# Designing a minibinder against the VWFD domain of DEC-7

The target is the VWFD domain of Defecation cycle abnormal dec-7 (DEC-7) from Caenorhabditis elegans.

Target sequence: AAGYIYGEPHVITYDGIRYTMPGKGYYVLTMSDSPYHKLMVQVRLEQPDDTLWHAHVNATVITGVAVQENDSSIVQVYARKPMRRWRYRTDVYVDGTRRFFDKPHWKHQQFKHLDIRNPLQNMNQSEIVIMLKSGVGIRIFEGFGMLDVMVTLPPSYNTTCRPGESLSSSLNAPRGQRRCYTTLGLLGTYNNDPADDLTTPSGTVTRVQNPTTTASTTQMIYEQFASFWKIDGTNDK

Starting minibinder sequence: GDDELFKEMKKIPSKTIKDLKKKGYTKDEIQYLLGFLFYLLKIKFKKRFKNEEEFEKIKEKLLKYFFN

A model of the two together, with the target as the first chain:
């Protein structure tokens, strides 16, 4: 299954819940803290510069993505400014070192427990694909200085339990008190139950029966759910 | 009306095009960069349009005005 975050931004969770969250700053897009899958994917959201574009909007766009699973290399991908002529459209860092993909033999590079491909790059668009050893795929499309992100999880991430649920009686869980290790974050849980997709780090669930894009629904989801996935930083870097 | 909306929306790209021309951008480069600006205009004026087709008609009118 796949989760998506795109545009201003719109989110589609792994289990199909749709919502909009125009927050600023850094957020946990998706994470897992299971014994076998310690995944962290973060996104940077910025409001478009209204002095640059001469237009103010109450929207944000994705300008950065950071990824690590277990002890893999850490990958950071940043959009470049839209009002500049760029030979390449993103800045890609692997373990703090800038990497380039603009020549044919550089289009597919191997790193620790992941590979990175740049299958599409032209004057108007770019695509970065990160494939993790576990089978997690992250596709990043760039256009106009903003990023659209798709995360694909392999079957080994799928569960049938809810966040925080004890698995002591489950045939699929070893004996003893075990917590459910489904995914959390803006892309929700990967457990085929959309009811708990909007779960905060503390376990509080926001129930959305009729998700719409109204201002009040967007504000409610941000206040009750998405804001809790914001990463505490000094500023909107 | 439609004429009022067009006049209001025209103000924003007028400023951006002026800035880009001063920086020496070509017509084609400006048209490319305005793609993002039109996306922002769609967001900013979303409630002024019945559907996406209405936005596309005004966008086409704006492009004719600036690049005919």
């Amino acid at each position: 299954a796949a989760g998506y975050i795109y545009g201003e931004p719109h989110v589609i969770t792994y289990d199909g819940i749709r919502y909009t969250m125009p927050g600023k700053g850094y957020y946990v897009l998706t994470m897992s803290d299971s014994p076998y899958h310690k995944l962290m994917v973060q996104v940077r959201l910025e409001q478009p510069d209204d002095t640059l574009w001469h237009a103010h909007v109450n929207a944000t766009v994705i300008t950065g993505v950071a990824v690590q699973e277990n002890d893999s290399s850490i990958v950071q991908v940043y959009a470049r400014k839209p009002m500049r002529r760029w030979r390449y459209r993103t800045d890609v860092y692997v373990d703090g070192t800038r990497r380039f993909f603009d020549k044919p033999h550089w289009k597919h590079q191997q790193f620790k427990h992941l590979d990175i491909r740049n299958p599409l790059q032209n004057m108007n668009q770019s695509e970065i694909v990160i494939m993790l050893k576990s089978g997690v795929g992250i596709r990043i499309f760039e256009g106009f200085g903003m990023l659209d992100v798709m995360v694909t999880l392999p079957p080994s991430y799928n569960t049938t339990c809810r966040p925080g649920e004890s698995l002591s009686s489950s045939l699929n869980a070893p004996r003893g008190q075990r917590r459910c290790y489904t995914t959390l974050g803006l892309l929700g849980t990967y457990n085929n139950d959309p009811a708990d997709d909007l779960t905060t780090p503390s376990g509080t669930v926001t129930r959305v029966q009729n998700p719409t894009t109204t201002a009040s629904t967007t504000q409610m989801i941000y206040e009750q759910f998405a804001s809790f996935w914001k990463i505490d930083g000094t500023n909107d870097k | 009306g439609d004429d009022e909306l067009f006049k209001e929306m025209k103000k924003i790209p007028s400023k951006t095009i002026k800035d880009l021309k001063k920086k020496g951008y070509t017509k084609d480069e400006i048209q490319y960069l305005l793609g993002f600006l039109f996306y922002l205009l769609k967001i900013k004026f979303k409630k002024r349009f019945k559907n996406e087709e209405e936005f596309e008609k005004i966008k086409e009118k704006l492009l004719k005005y600036f690049f005919n």

All structures and outcomes here are computed predictions, and none has been confirmed by experiment.

Round 1. The replacement modeled here is Phe36→Met, in the binder's second helix, and it appears to leave binding unaffected. Phenylalanine rests against target Pro48, Trp53 and Phe144; methionine keeps the latter two and trades Pro48 for Met146. A flexible hydrophobic chain can apparently stand in for the ring. The starting design remains the parent sequence, the best so far and the basis for the next round.

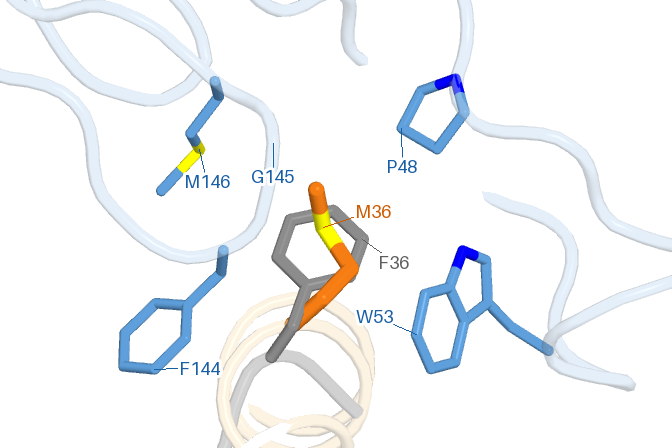
Phe36→Met, with the old side chain in gray, the new one in orange, and target residues including Pro48, Trp53, Phe144 and Met146 in blue. Dashes in these pictures mark polar contacts in a single prediction; the discussion ignores those that don't recur across predictions.

Round 2. Ile43→Tyr, further along the second helix, is expected to weaken binding. Isoleucine fits against target Glu8, Val57 and Ala59, whereas the tyrosine variant cannot be placed reliably on the target. The ring may be too bulky for this spot, and isoleucine stays.

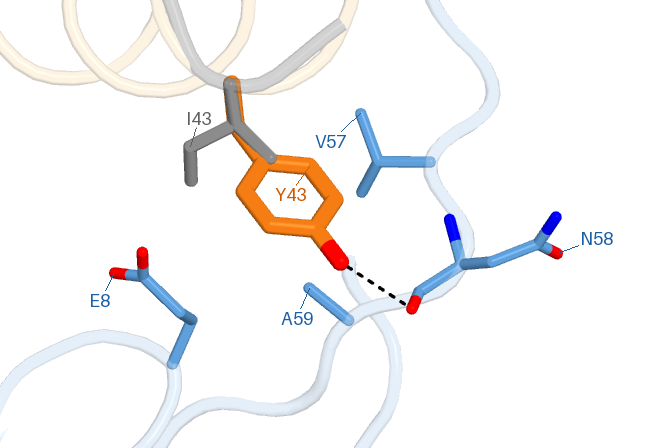
Ile43→Tyr, with target Glu8, Val57 and Ala59.

Round 3. Judged against the parent sequence, the variant with Lys15→Ser, Tyr25→Asp and Tyr39→Arg has a looser predicted hold. In the parent, Lys15 in the first helix touches target His54, and Tyr25 in the connecting loop lies against target Arg85 and hydrogen-bonds to the Met83 backbone. Tyr39 in the second helix meets target Gly7, Glu8 and Met146. The variant finds no dependable binding position, and the loss cannot be assigned to any one replacement. None is kept.

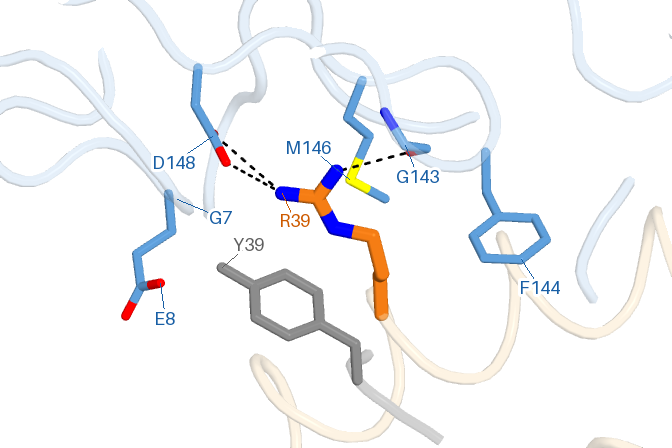
Tyr39→Arg, with target Gly7, Glu8, Phe144 and Met146.

Round 4. Thr16→Val, in the binder's first helix, leaves predicted binding as is. Threonine hydrogen-bonds to the backbone of target Trp53, while valine, similar in shape but lacking the hydroxyl, leans on Trp53 and His54. The new packing may roughly offset the lost bond. The parent sequence is unchanged.

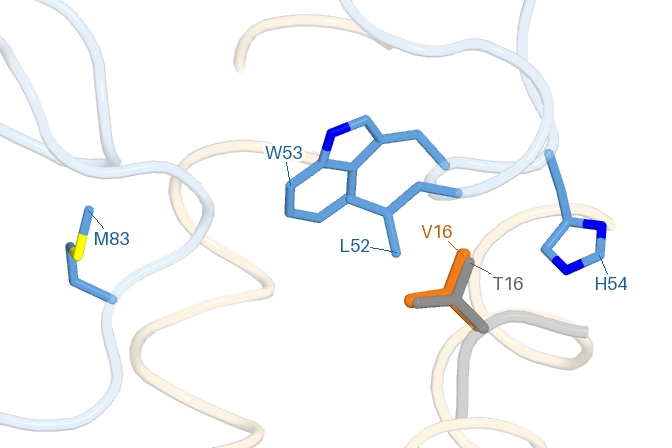
Thr16→Val, with target Leu52, Trp53, His54 and Met83.

Round 5. Modeled together are Leu33→Pro, Leu37→Thr and Tyr39→Phe, all in the second helix, and they appear to enhance binding greatly. Position 33 shifts from target Met83 to Trp53 and Pro82, while Thr37 only grazes the Trp53 that leucine rested on. Phe39 gives up tyrosine's hydrogen bond to target Glu8 but still touches that residue, keeps Gly7 and Met146, and adds Val61. A fully nonpolar ring may suit this patch better, though no single replacement can take the credit. All three enter the parent sequence.

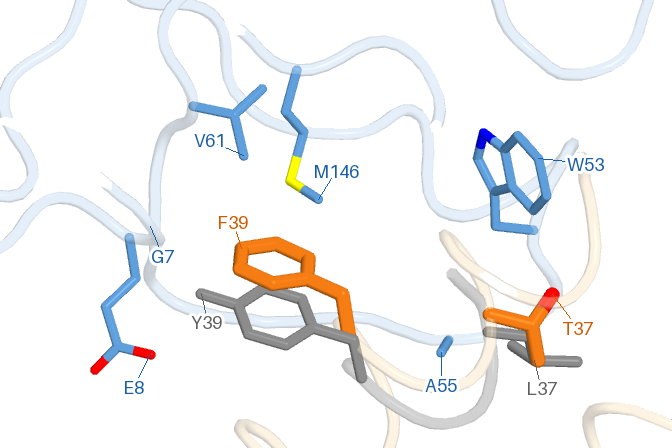
Tyr39→Phe and Leu37→Thr, with target Gly7, Glu8, Trp53, Val61 and Met146.

Round 6. Asp19→Gln, in the first helix, is expected to weaken binding. Both side chains hydrogen-bond to target His54, so that contact alone does not explain the result. The shorter, negatively charged aspartate may be a better partner for histidine. Elsewhere, binder Leu20 loses touch with target Met83, and binder Tyr25 loses its hydrogen bonds to the Met83 and Arg85 backbone. Aspartate is retained.

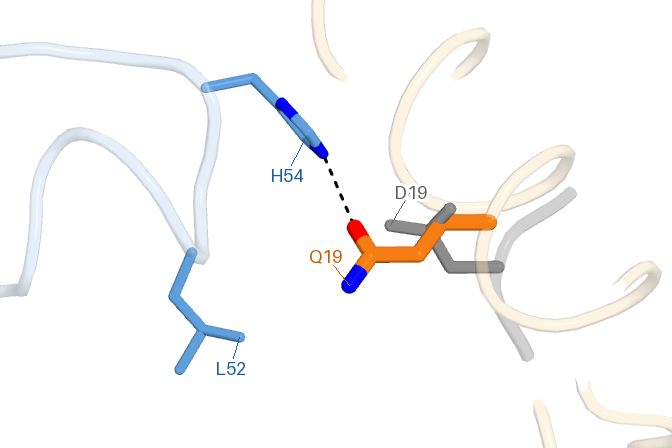
Asp19→Gln, with target Leu52 and His54.

Round 7. Compared with the parent sequence, the Phe39→Asn variant has a far looser predicted hold. The ring covers target Gly7, Glu8, Val61 and Met146, and with a small polar amide in its place, no convincing complex emerges. This suggests that hydrophobic bulk here anchors the second helix. Phenylalanine stays.

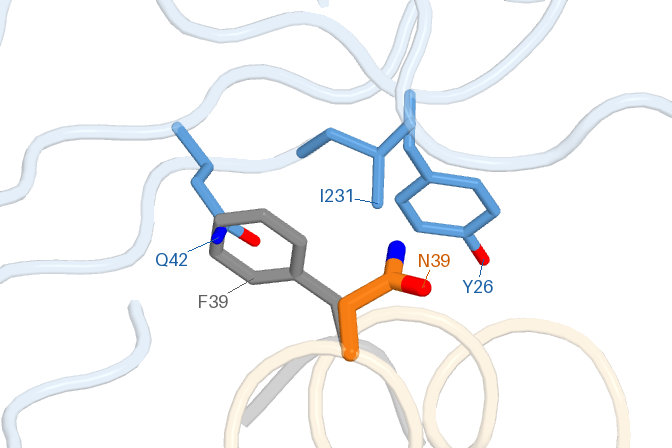
Phe39→Asn, with the old binder laid onto the new pose and target Tyr26, Gln42 and Ile231 drawn.

Round 8. Leu40→Ile, in the binder's second helix, strengthens predicted binding. Leucine reaches target Pro48, Trp53 and Val57, while isoleucine keeps only Trp53, and binder Pro33 slips off that tryptophan. The contacts therefore do not explain the gain, although branching closer to the backbone might give a more comfortable fit. Ile40 joins the parent sequence.

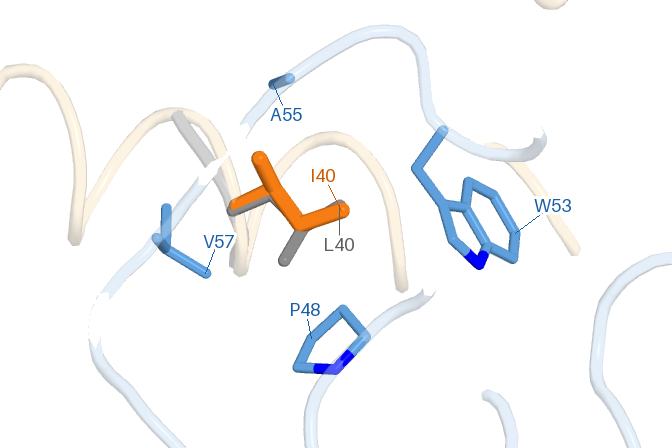
Leu40→Ile, with target Pro48, Trp53 and Val57.

Round 9. Thr16→Val is modeled again, now in the updated parent sequence, and it appears to enhance binding slightly. Here threonine merely brushes target Trp53, His54 and Met83. Valine settles against Trp53, and binder Pro33 regains its contact there. Unlike in round 4, threonine has no hydrogen bond with the target to give up, which may be why the same replacement now helps. Val16 is carried forward.

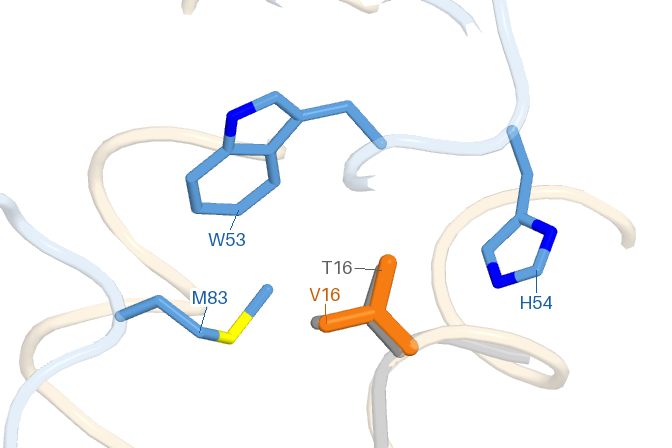
Thr16→Val, with target Trp53, His54 and Met83.

Round 10. Phe36→Met, repeated in this parent sequence, is expected to leave binding as is. The ring now touches target Pro48, Trp53, Val61, Pro82, Phe144 and Met146. Methionine keeps only Pro48, Trp53 and Met146, yet hydrophobic contact with these seems to be enough. With nothing gained, Phe36 remains.

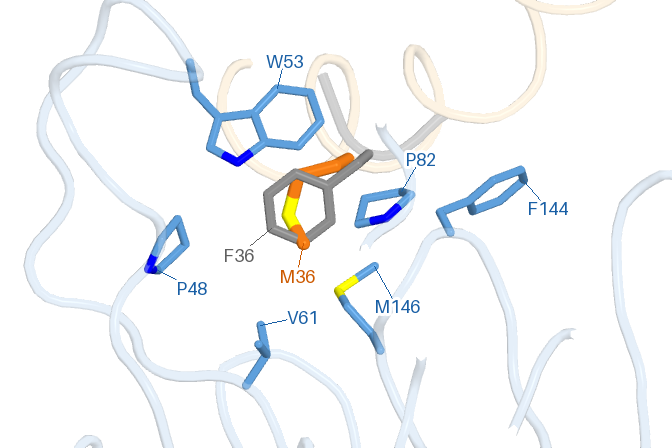
Phe36→Met, with target Pro48, Trp53, Val61, Pro82, Phe144 and Met146.

Round 11. Judged against the parent sequence, the Pro33→Phe variant's predicted hold is looser. Proline sits against target Trp53 and Met83; phenylalanine keeps Met83 but leaves Trp53 for Pro82. Nearby, binder Leu20 loses target Met83, and binder Tyr25 loses its hydrogen bond to that residue's backbone. The large ring may be displacing its neighbors. Proline, though usually unwelcome in a helix, is kept.

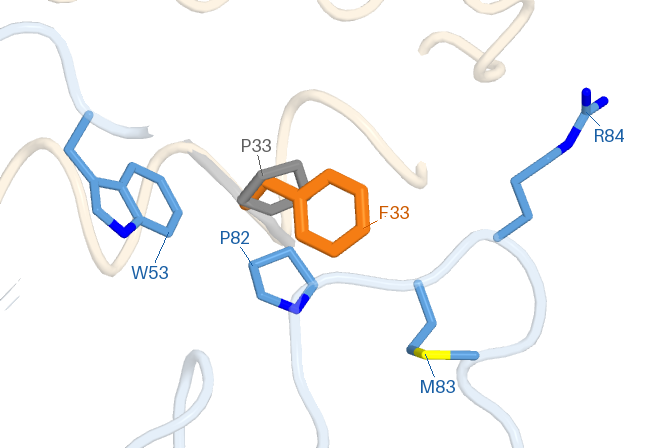
Pro33→Phe, with target Trp53, Pro82 and Met83.

Round 12. Tyr25→Glu in the binder's loop, with Thr37→Trp and Lys46→Asn in its second helix, sharply weakens predicted binding. Glu25 lacks tyrosine's contacts with target Met83 and Arg85, Asn46 cannot form lysine's salt bridge to target Glu8, and neither finds a lasting new partner. Binder Glu29 also loses its salt bridge to target Arg85. Trp37 does lie against target Trp53, but the individual effects cannot be separated. All three are discarded.

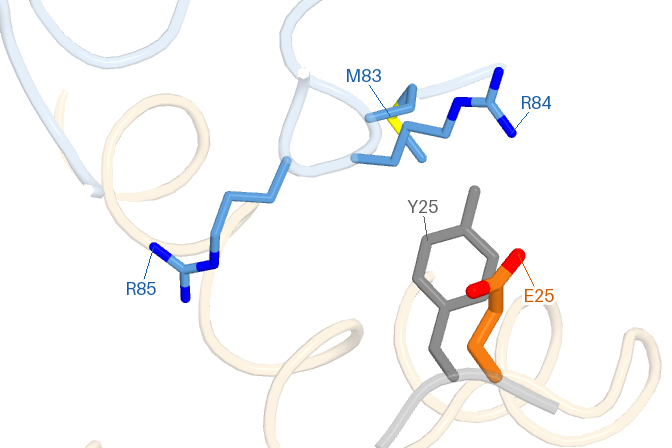
Tyr25→Glu, with target Met83, Arg84 and Arg85.

Round 13. The replacement modeled here is Phe36→Glu, and it appears to impair binding severely. Glutamate touches and hydrogen-bonds to target Trp53 but abandons the rest of the ring's hydrophobic pocket. Since methionine is tolerated, the likely problem is placing a charge in nonpolar surroundings rather than losing aromaticity. The parent sequence stands.

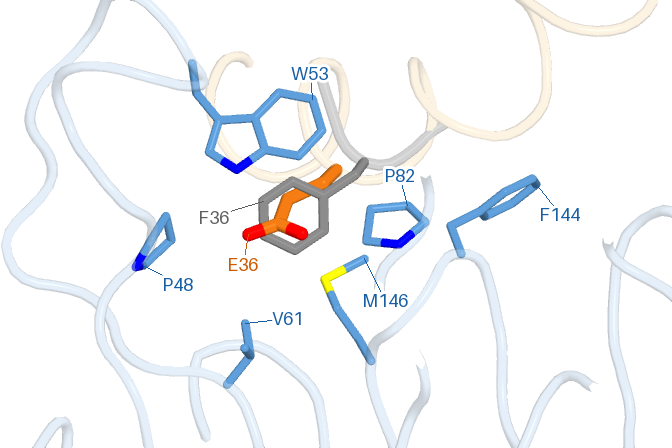
Phe36→Glu, with target Pro48, Trp53, Val61, Pro82, Phe144 and Met146.

Round 14. Ile43→Glu is expected to leave binding about the same. Glutamate preserves the contacts with target Glu8, Val57 and Ala59, despite bringing its negative charge close to that of Glu8. Together with the tyrosine result, this suggests that size matters more than polarity at this position. Isoleucine stays.

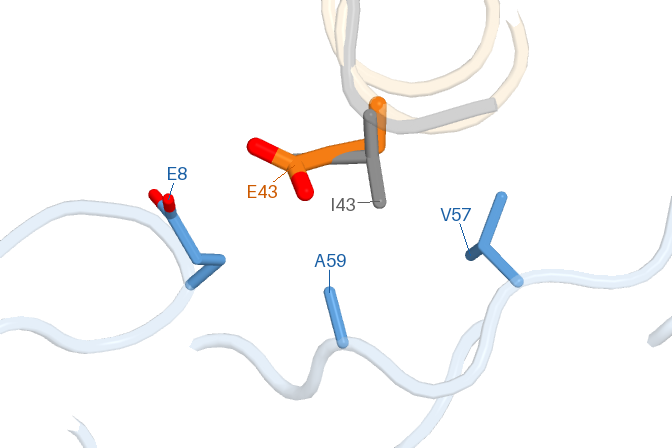
Ile43→Glu, with target Glu8, Val57 and Ala59.

The best design overall comes from round 9 and carries Thr16→Val, Leu33→Pro, Leu37→Thr, Tyr39→Phe and Leu40→Ile. Its interface is modeled with confidence, and it is predicted to bind far better than the start.

Final sequence: GDDELFKEMKKIPSKVIKDLKKKGYTKDEIQYPLGFTFFILKIKFKKRFKNEEEFEKIKEKLLKYFFN

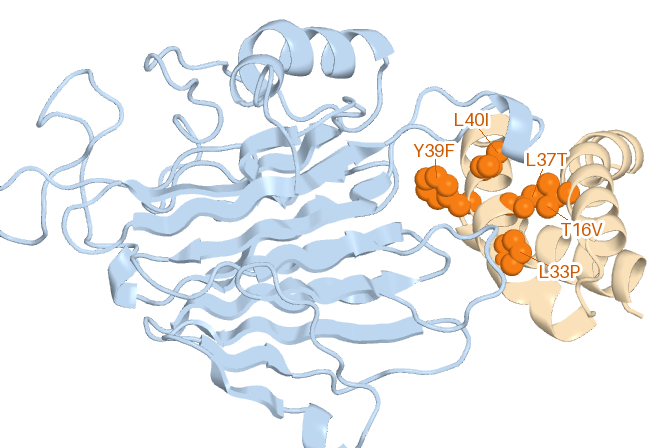
The whole final complex, with the target in pale blue, the binder in pale orange and the side chains that differ from the start as orange spheres.

The predictions favor a binder that lays a hydrophobic helix face across target Trp53, Val61, Phe144 and Met146. Binder positions 36 and 39 appear central, with phenylalanine or methionine at 36 and phenylalanine at 39. Around target Trp53, compact nonpolar side chains do best: isoleucine over leucine at 40, proline over phenylalanine at 33 and, slightly and depending on context, valine over threonine at 16.

Polar contacts surround this core in the favored design. Binder Asp19 pairs with target His54, binder Tyr25 and Glu29 hold the target loop bearing Met83 and Arg85, and binder Lys46 bridges to target Glu8. Binder Tyr32 lies against target Phe144 and hydrogen-bonds to Glu142. Of these, only Asp19 is tested on its own.

The predictions argue against glutamate at 36, asparagine at 39, glutamine at 19 and bulky rings at 33 or 43, although 43 tolerates a charge. An acidic residue at 25 is also suspect, but it appears only alongside other replacements.